The binder covers a surface of its target, a LysM domain-containing protein from Actinomycetes, that is built mostly from β-strands and neighbouring loops. Valine, alanine, leucine and phenylalanine side chains lie there alongside exposed backbone and a few polar and charged residues.

Target sequence: MGCLEGDLAPGHDQAHHGGNGSEEDTMVAPRLIEIRQPRHNDVIGKAFVIAGFGTGFEAVVLWKVLDNAGHTLGSGNIHGAGSMGVIHDFGNVVTLGNTPARGAHVTLQVFGDDPSGIHPPGPDLNLVRVTLFTALAGFKLYEVKSGDNLTKIAAQQGQNTTATDIFDANRDTIVNPNLIFPGQIFRVPLLS

Starting minibinder, 63 residues: MKKYKVTDPDGKAEIYFEDGYLIQEDEDGEEIYYPDASPYVFGNIKEAVQRIFPNAEVEELPE

Computed backbone of the complex, before any changes:
């Protein structure tokens, strides 16, 4: 089915925030940007996919990755979003700057441009917390078995992976790195 | 879902996409996720796969 590229999305949102059949009068639909990838708590590498759907000024969605100190690790734009309230899928592979990181918790910001300067980029600001491994080659999802610990899992399932890397990649699930339970599902980063 | 046979000089793998992720099944059935490749971003499966495996040939498998 080859009708997904470059077309206006069918069924663009016309009613959820008081827009009621008025697309022709150029009334601004809600500034909606939703992120499909990365998901909250995903692991990412130096390069990673940002994908979602929404509308942006002049069909542009902006992105920025910040460390916990507020330093920008990368930024840019993605073309292909909708405009003027029309919702489109957008996506690109983006690349961070040359700041090495290994298990760093960072924030991806995705937002619409405000060229007027009247309003800050606030209401469409999306924050996605992710874990950055600059040397990431991929990751596995591993179900914990009886008798496992993070050191064993890293040795048996990883690629240049330490127990600390697994702990850092799973801070949503692991509070104490010495205490894990069968049935938990862990992201195991595979490192170059 | 559609699966693809991916072949390069170093070996073979089966690959598919689910929820935007490129997923490789290795010979033991283990799944490896690649957060930097997607056919929806590259416009086709071969280009997405070749981001990860630059020399790969890609063949769609029968369902």
């Amino acid at each position: 089915m080859g009708c997904l590229e470059g077309d206006l999305a069918p069924g663009h949102d016309q009613a959820h925030h008081g827009g009621n059949g008025s697309e022709e009068d150029t009334m601004v639909a809600p500034r909606l940007i939703e992120i499909r990838q990365p998901r909250h708590n995903d692991v990412i590498g130096k390069a990673f996919v940002i994908a979602g759907f929404g509308t942006g000024f002049e069909a542009v969605v902006l992105w920025k990755v910040l460390d916990n100190a507020g330093h920008t690790l990368g930024s840019g734009n993605i073309h292909g979003a909708g405009s003027m309230g029309v919702i489109h899928d957008f996506g690109n592979v983006v690349t961070l700057g040359n700041t090495p990181a290994r298990g760093a918790h960072v924030t991806l910001q995705v937002f619409g441009d405000d060229p007027s300067g009247i309003h800050p980029p606030g209401p469409d600001l999306n924050l996605v917390r992710v874990t950055l491994f600059t040397a990431l080659a991929g990751f596995k999802l591993y179900e914990v078995k009886s008798g496992d610990n993070l050191t064993k899992i890293a040795a048996q399932q990883g690629q240049n992976t330490t127990a600390t890397d697994i702990f850092d990649a799973n801070r949503d699930t692991i509070v104490n790195p010495n205490l894990i339970f069968p049935g938990q599902i862990f992201r195991v980063p595979l490192l170059s | 879902m559609k699966k693809y046979k991916v072949t390069d000089p170093d070996g073979k793998a089966e690959i598919y996409f689910e929820d935007g992720y490129l997923i490789q099944e290795d010979e033991d059935g283990e799944e490896i996720y690649y957060p930097d490749a997607s056919p929806y971003v590259f416009g086709n499966i071969k280009e997405a796969v070749q981001r990860i495996f630059p020399n790969a040939e890609v063949e769609e498998l029968p369902e």

The binder meets this surface mainly with its fourth strand and the following loop. Its Tyr33 and Pro35 make backbone-to-backbone hydrogen bonds with target Phe139 and Val49, respectively. Every structure and outcome here comes from computational prediction, and none has been measured. Each design is made from, and compared with, the best one so far, called the parent.

## Design 1: V41I

V41I is predicted to be deleterious. In the binder loop, Val41 rests against target Val49, Gly91 and Asn92, and isoleucine reaches the same residues. The extra carbon may be awkward in a space that valine already fills, though the contacts alone do not explain the loss.

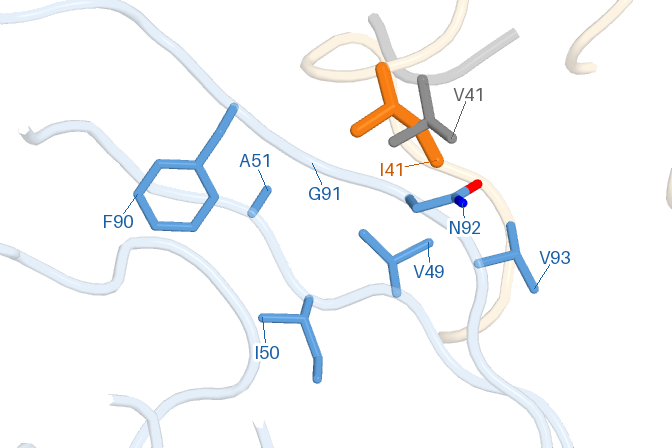
V41I beside target Val49, Gly91 and Asn92, with the old side chain in gray, the new one in orange and target residues in blue. The close-ups each come from a single predicted structure, whose polar contacts are dashed; some don't hold up in repeat predictions, and the text doesn't count them.

## Design 2: I32W

The prediction for I32W, in the fourth strand, is also deleterious. Binder Ile32 lies against target Lys140 and Leu190, as does the tryptophan. The large indole finds no additional partner, and a compact aliphatic group may fit better against the leucine and the lysine's hydrocarbon stem.

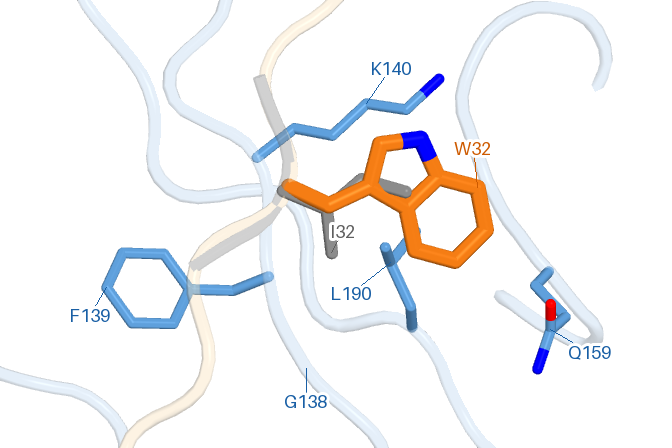
I32W with target Phe139, Lys140 and Leu190.

## Design 3: E14T

E14T, in the binder's second strand, is predicted to be beneficial. Neither glutamate nor threonine makes a persistent contact with the target, so there is no direct explanation at the interface. Threonine is β-branched and favors strands, which might help the binder hold its shape. The mutation is carried forward, and this design becomes the parent.

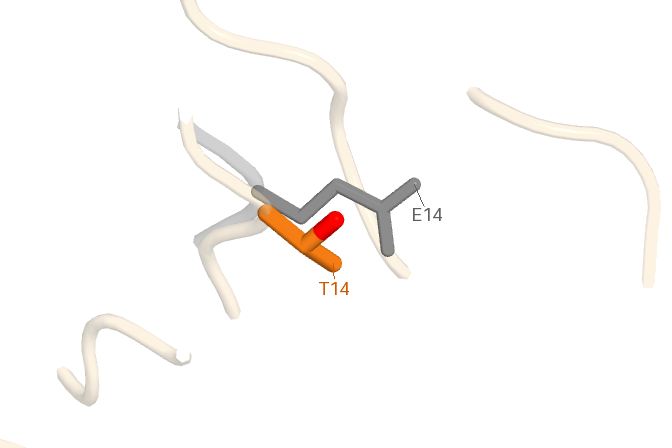
E14T, with no target residue near enough to be drawn.

## Design 4: D36Y

D36Y is predicted to be strongly deleterious. Asp36, in the binder loop, sits against target Ala47. Tyrosine keeps that contact and adds a hydrogen bond to the backbone of target Ala137, so the contacts do not account for the result. Perhaps the short aspartate, a common residue in turns, suits the loop's conformation better than a bulky ring.

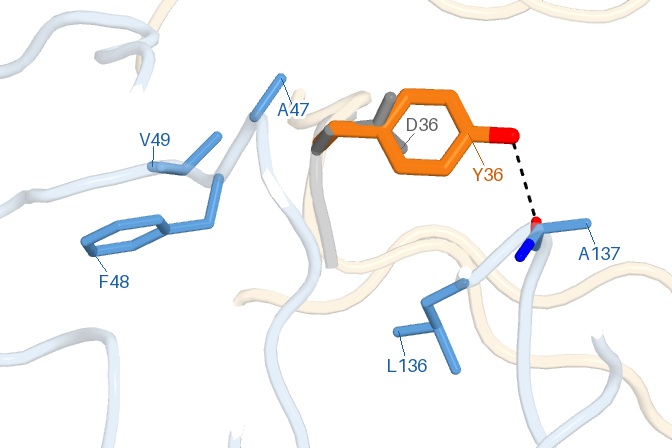
D36Y near target Ala47, Leu136 and Ala137.

## Design 5: F42I

Further along the loop, F42I has a deleterious predicted effect. Isoleucine still touches target Val93, as binder Phe42 does, but backbone hydrogen bonds disappear elsewhere, from binder Asp19 to target Arg39 and from binder Gly20 to target Gln37. The ring may help seat the binder so that this other loop can reach the target.

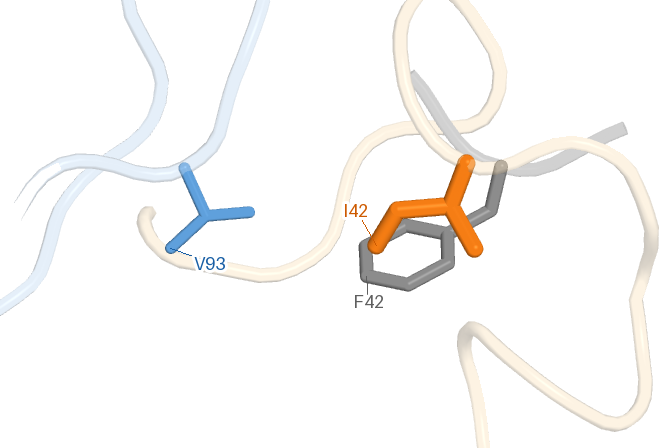
F42I next to target Val93.

## Design 6: Y40A

Trimming a loop side chain with Y40A is predicted to be deleterious. In the parent, binder Tyr40 spreads across target Arg36, Gln37 and Ala51. Alanine only grazes Ala51, and the bond from binder Asp19 to target Arg39 is lost too. A methyl group is probably too short to engage this patch.

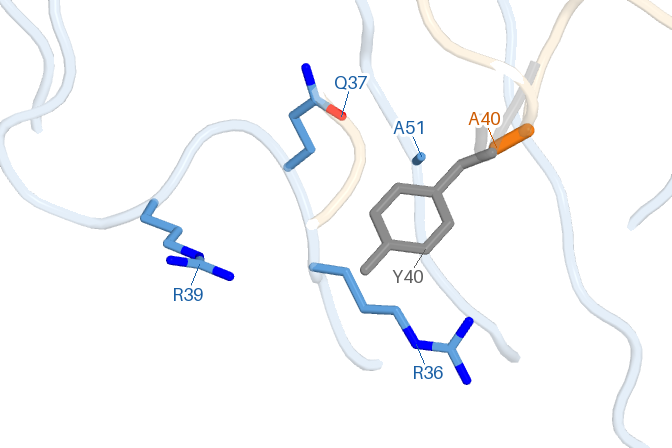
Y40A with target Arg36, Gln37, Arg39 and Ala51.

## Design 7: F42L

F42L comes out as deleterious in the prediction. Leucine has no lasting contact with target Val93, and the backbone hydrogen bonds of binder Asp19 and Gly20 are again missing. Since both aliphatic replacements fall short, the likely requirement is the shape or reach of phenylalanine, beyond simple hydrophobicity.

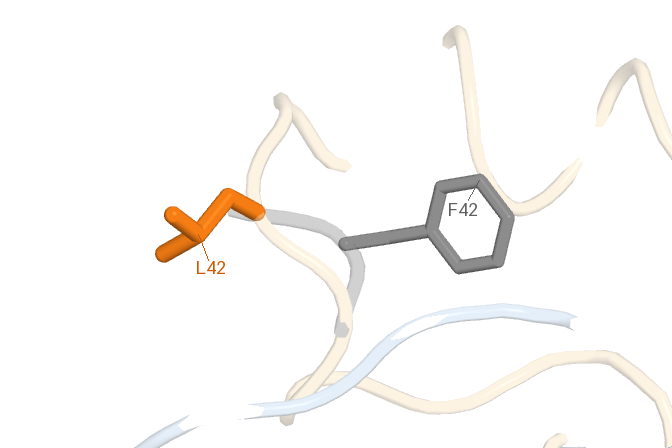
F42L, with the old binder laid onto the new pose and no target residue close enough to be drawn.

## Design 8: R51K

R51K, in the binder's helix, is predicted to be deleterious. Arginine brushes target Ala47 and Val93, whereas lysine holds no steady contact. Binder Gly20 also loses its bond to target Gln37, and binder Tyr34 leaves target Ala137. The charge is unchanged, which points to arginine's length or its flat guanidinium group as the useful feature.

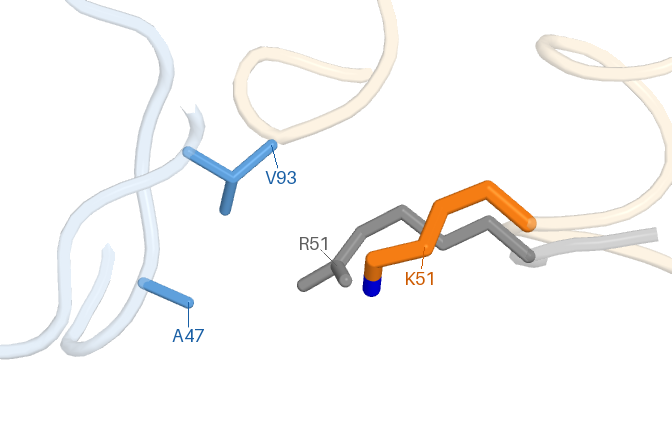
R51K near target Ala47 and Val93.

## Design 9: I32W

I32W, now made in the parent carrying E14T, is predicted to be strongly deleterious. Tryptophan again shares isoleucine's partners, target Lys140 and Leu190. Binder Asp19 gains a salt bridge with target Arg39, and binder Tyr21 a contact with target Gln37, but binder Tyr34 comes away from target Ala137. The indole may disturb how the fourth strand lies, and it is disfavored in both backgrounds.

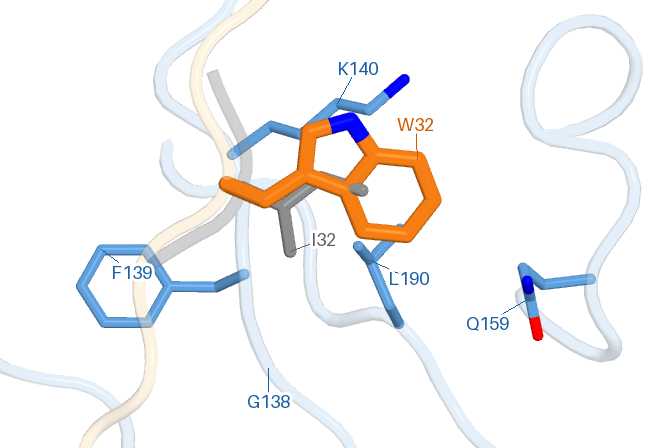
I32W beside target Gly138, Lys140 and Leu190.

## Design 10: S38N

For the loop mutation S38N, the predicted effect is deleterious. Asparagine reproduces the serine's hydrogen bond to target Gln37 and its contact with target Val49. The losses lie elsewhere: the backbone bonds of binder Asp19 and Gly20, and the contact of binder Tyr40 with target Arg36. Accommodating the larger amide may displace these other parts of the interface.

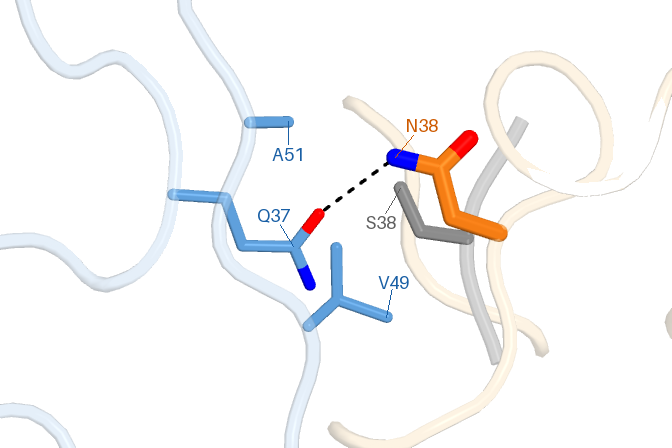
S38N with target Gln37, Val49 and Ala51.

## Design 11: Y33E

Y33E is predicted to be strongly deleterious. Binder Tyr33 lies on target Phe139 and Leu141. Glutamate retains those contacts and the backbone bond to Phe139, and adds a salt bridge with target Arg39. However, binder Tyr21 trades target Phe139 for Gln37 and Arg39, while binder Asp19 and Gly20 lose their backbone bonds. A carboxylate is probably a poor cover for this hydrophobic patch, even with a counter-charge nearby.

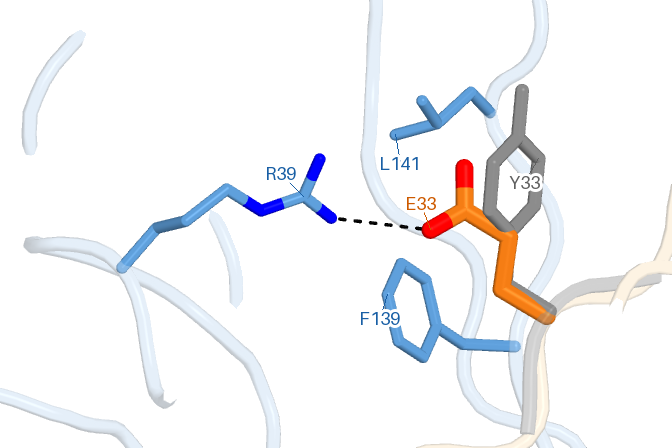
Y33E among target Arg39, Phe139 and Leu141.

## Design 12: S38Y

A strongly deleterious effect is predicted for S38Y. Tyrosine only skims target Gln37, giving up the serine's hydrogen bond and its contact with target Val49, and the binder shifts on the surface. Binder Tyr34 and Pro35 lose target Ala137 and Leu136, respectively, and binder Asp19 swaps its backbone bond to target Arg39 for a salt bridge. Together with S38N, this suggests a tight space where the penalty grows with size.

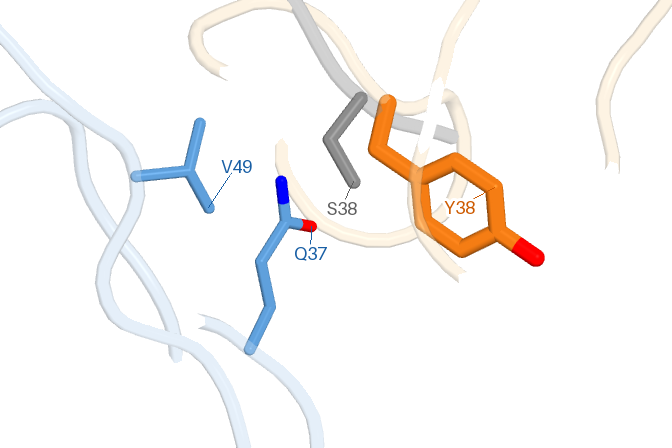
S38Y next to target Gln37 and Val49.

## Design 13: Y40E

Y40E is predicted to be neutral, and the parent stays. The tyrosine's contacts with target Arg36, Gln37 and Ala51 give way to a salt bridge with Arg36. Target Gln37 now bonds with binder Asp19 in place of Gly20 and Ser38, and binder Val41 loses target Val49. The charge pair plausibly compensates for the missing ring, which alanine cannot do.

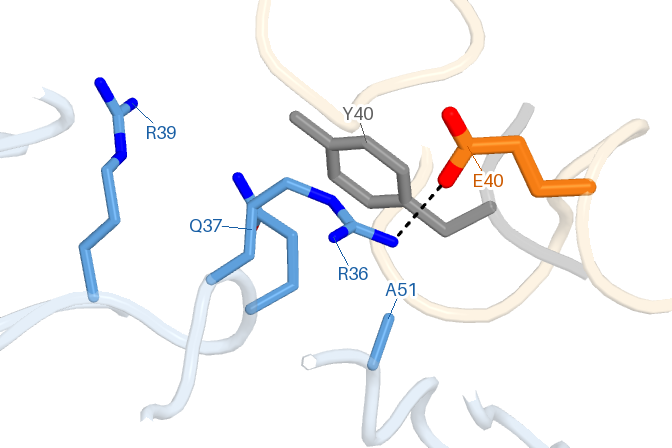
Y40E with target Arg36, Gln37 and Ala51.

## Design 14: Y21F

Y21F, in the binder's third strand, is predicted to be beneficial. Tyrosine hydrogen-bonds to target Asp42 and rests on target Phe139; phenylalanine keeps only the ring contact. The hydrogen bond may not repay the cost of stripping water from the hydroxyl and carboxylate. This design, carrying E14T/Y21F, becomes the parent.

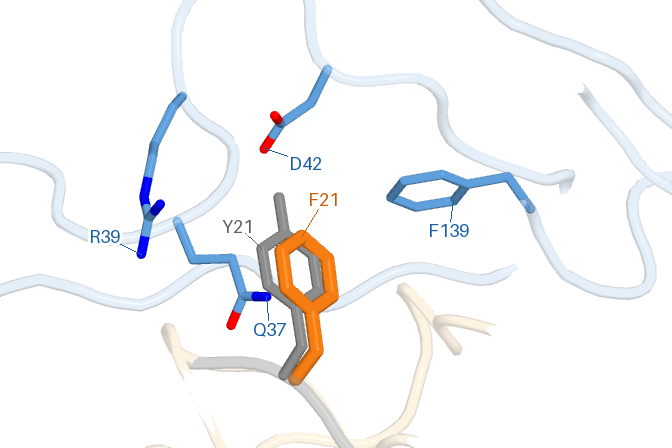
Y21F near target Asp42 and Phe139.

## Design 15: F21S

At the same position, F21S is predicted to be strongly deleterious. Serine loses target Phe139 and makes only a glancing contact with target Gln37. Binder Tyr40 and Arg51 also lose their contacts with target Gln37 and Val93, respectively, although binder Asp19 gains packing and a salt bridge with target Arg39. Across tyrosine, phenylalanine and serine, the ring appears to matter and the hydroxyl to be dispensable.

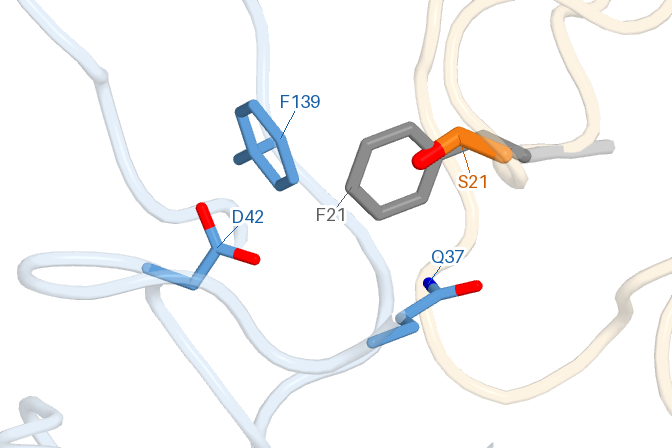
F21S with target Gln37, Asp42 and Phe139.

## What this target wants from a binder

The best design carries E14T/Y21F and is predicted to be far better than the starting one, with a confidently modelled interface.

Final sequence: MKKYKVTDPDGKATIYFEDGFLIQEDEDGEEIYYPDASPYVFGNIKEAVQRIFPNAEVEELPE

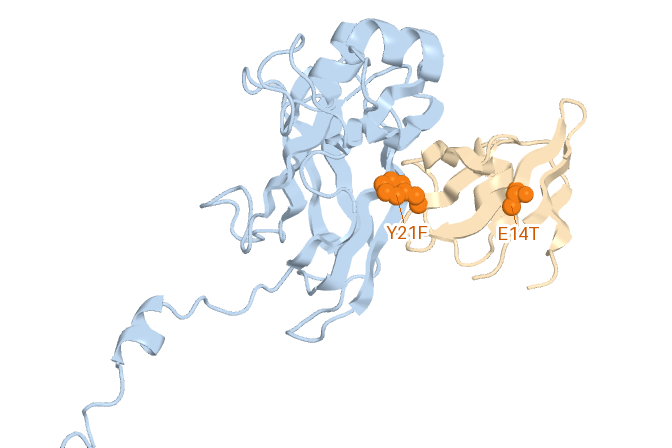
The final complex, with the target in pale blue, the binder in pale orange and the side chains changed by E14T/Y21F as orange spheres.

The predictions favor a binder that pairs its backbone with target Phe139 and Val49, through Tyr33 and Pro35, and covers the nearby hydrophobic surface. That means aromatic rings at binder positions 21 and 33 against target Phe139, preferably phenylalanine at 21, and a compact Ile32 against target Lys140 and Leu190. In the final model, binder Glu30 also forms a salt bridge with that lysine, though no mutation tests it.

In the binder loop, they favor a short Asp36, a small hydrogen-bonding Ser38, valine over isoleucine at 41, and Phe42 against target Val93, which Arg51 also reaches from the binder's helix. Binder position 40 accepts tyrosine or glutamate, both of which engage target Arg36. Away from the interface, threonine is preferred to glutamate at binder position 14.

The largest predicted penalties come from adding bulky rings at binder positions 32, 36 or 38 and from removing those at 21 or 33. Each of these strongly deleterious designs gains a hydrogen bond or salt bridge somewhere, so a new polar contact is, by itself, a poor guide to predicted binding on this surface.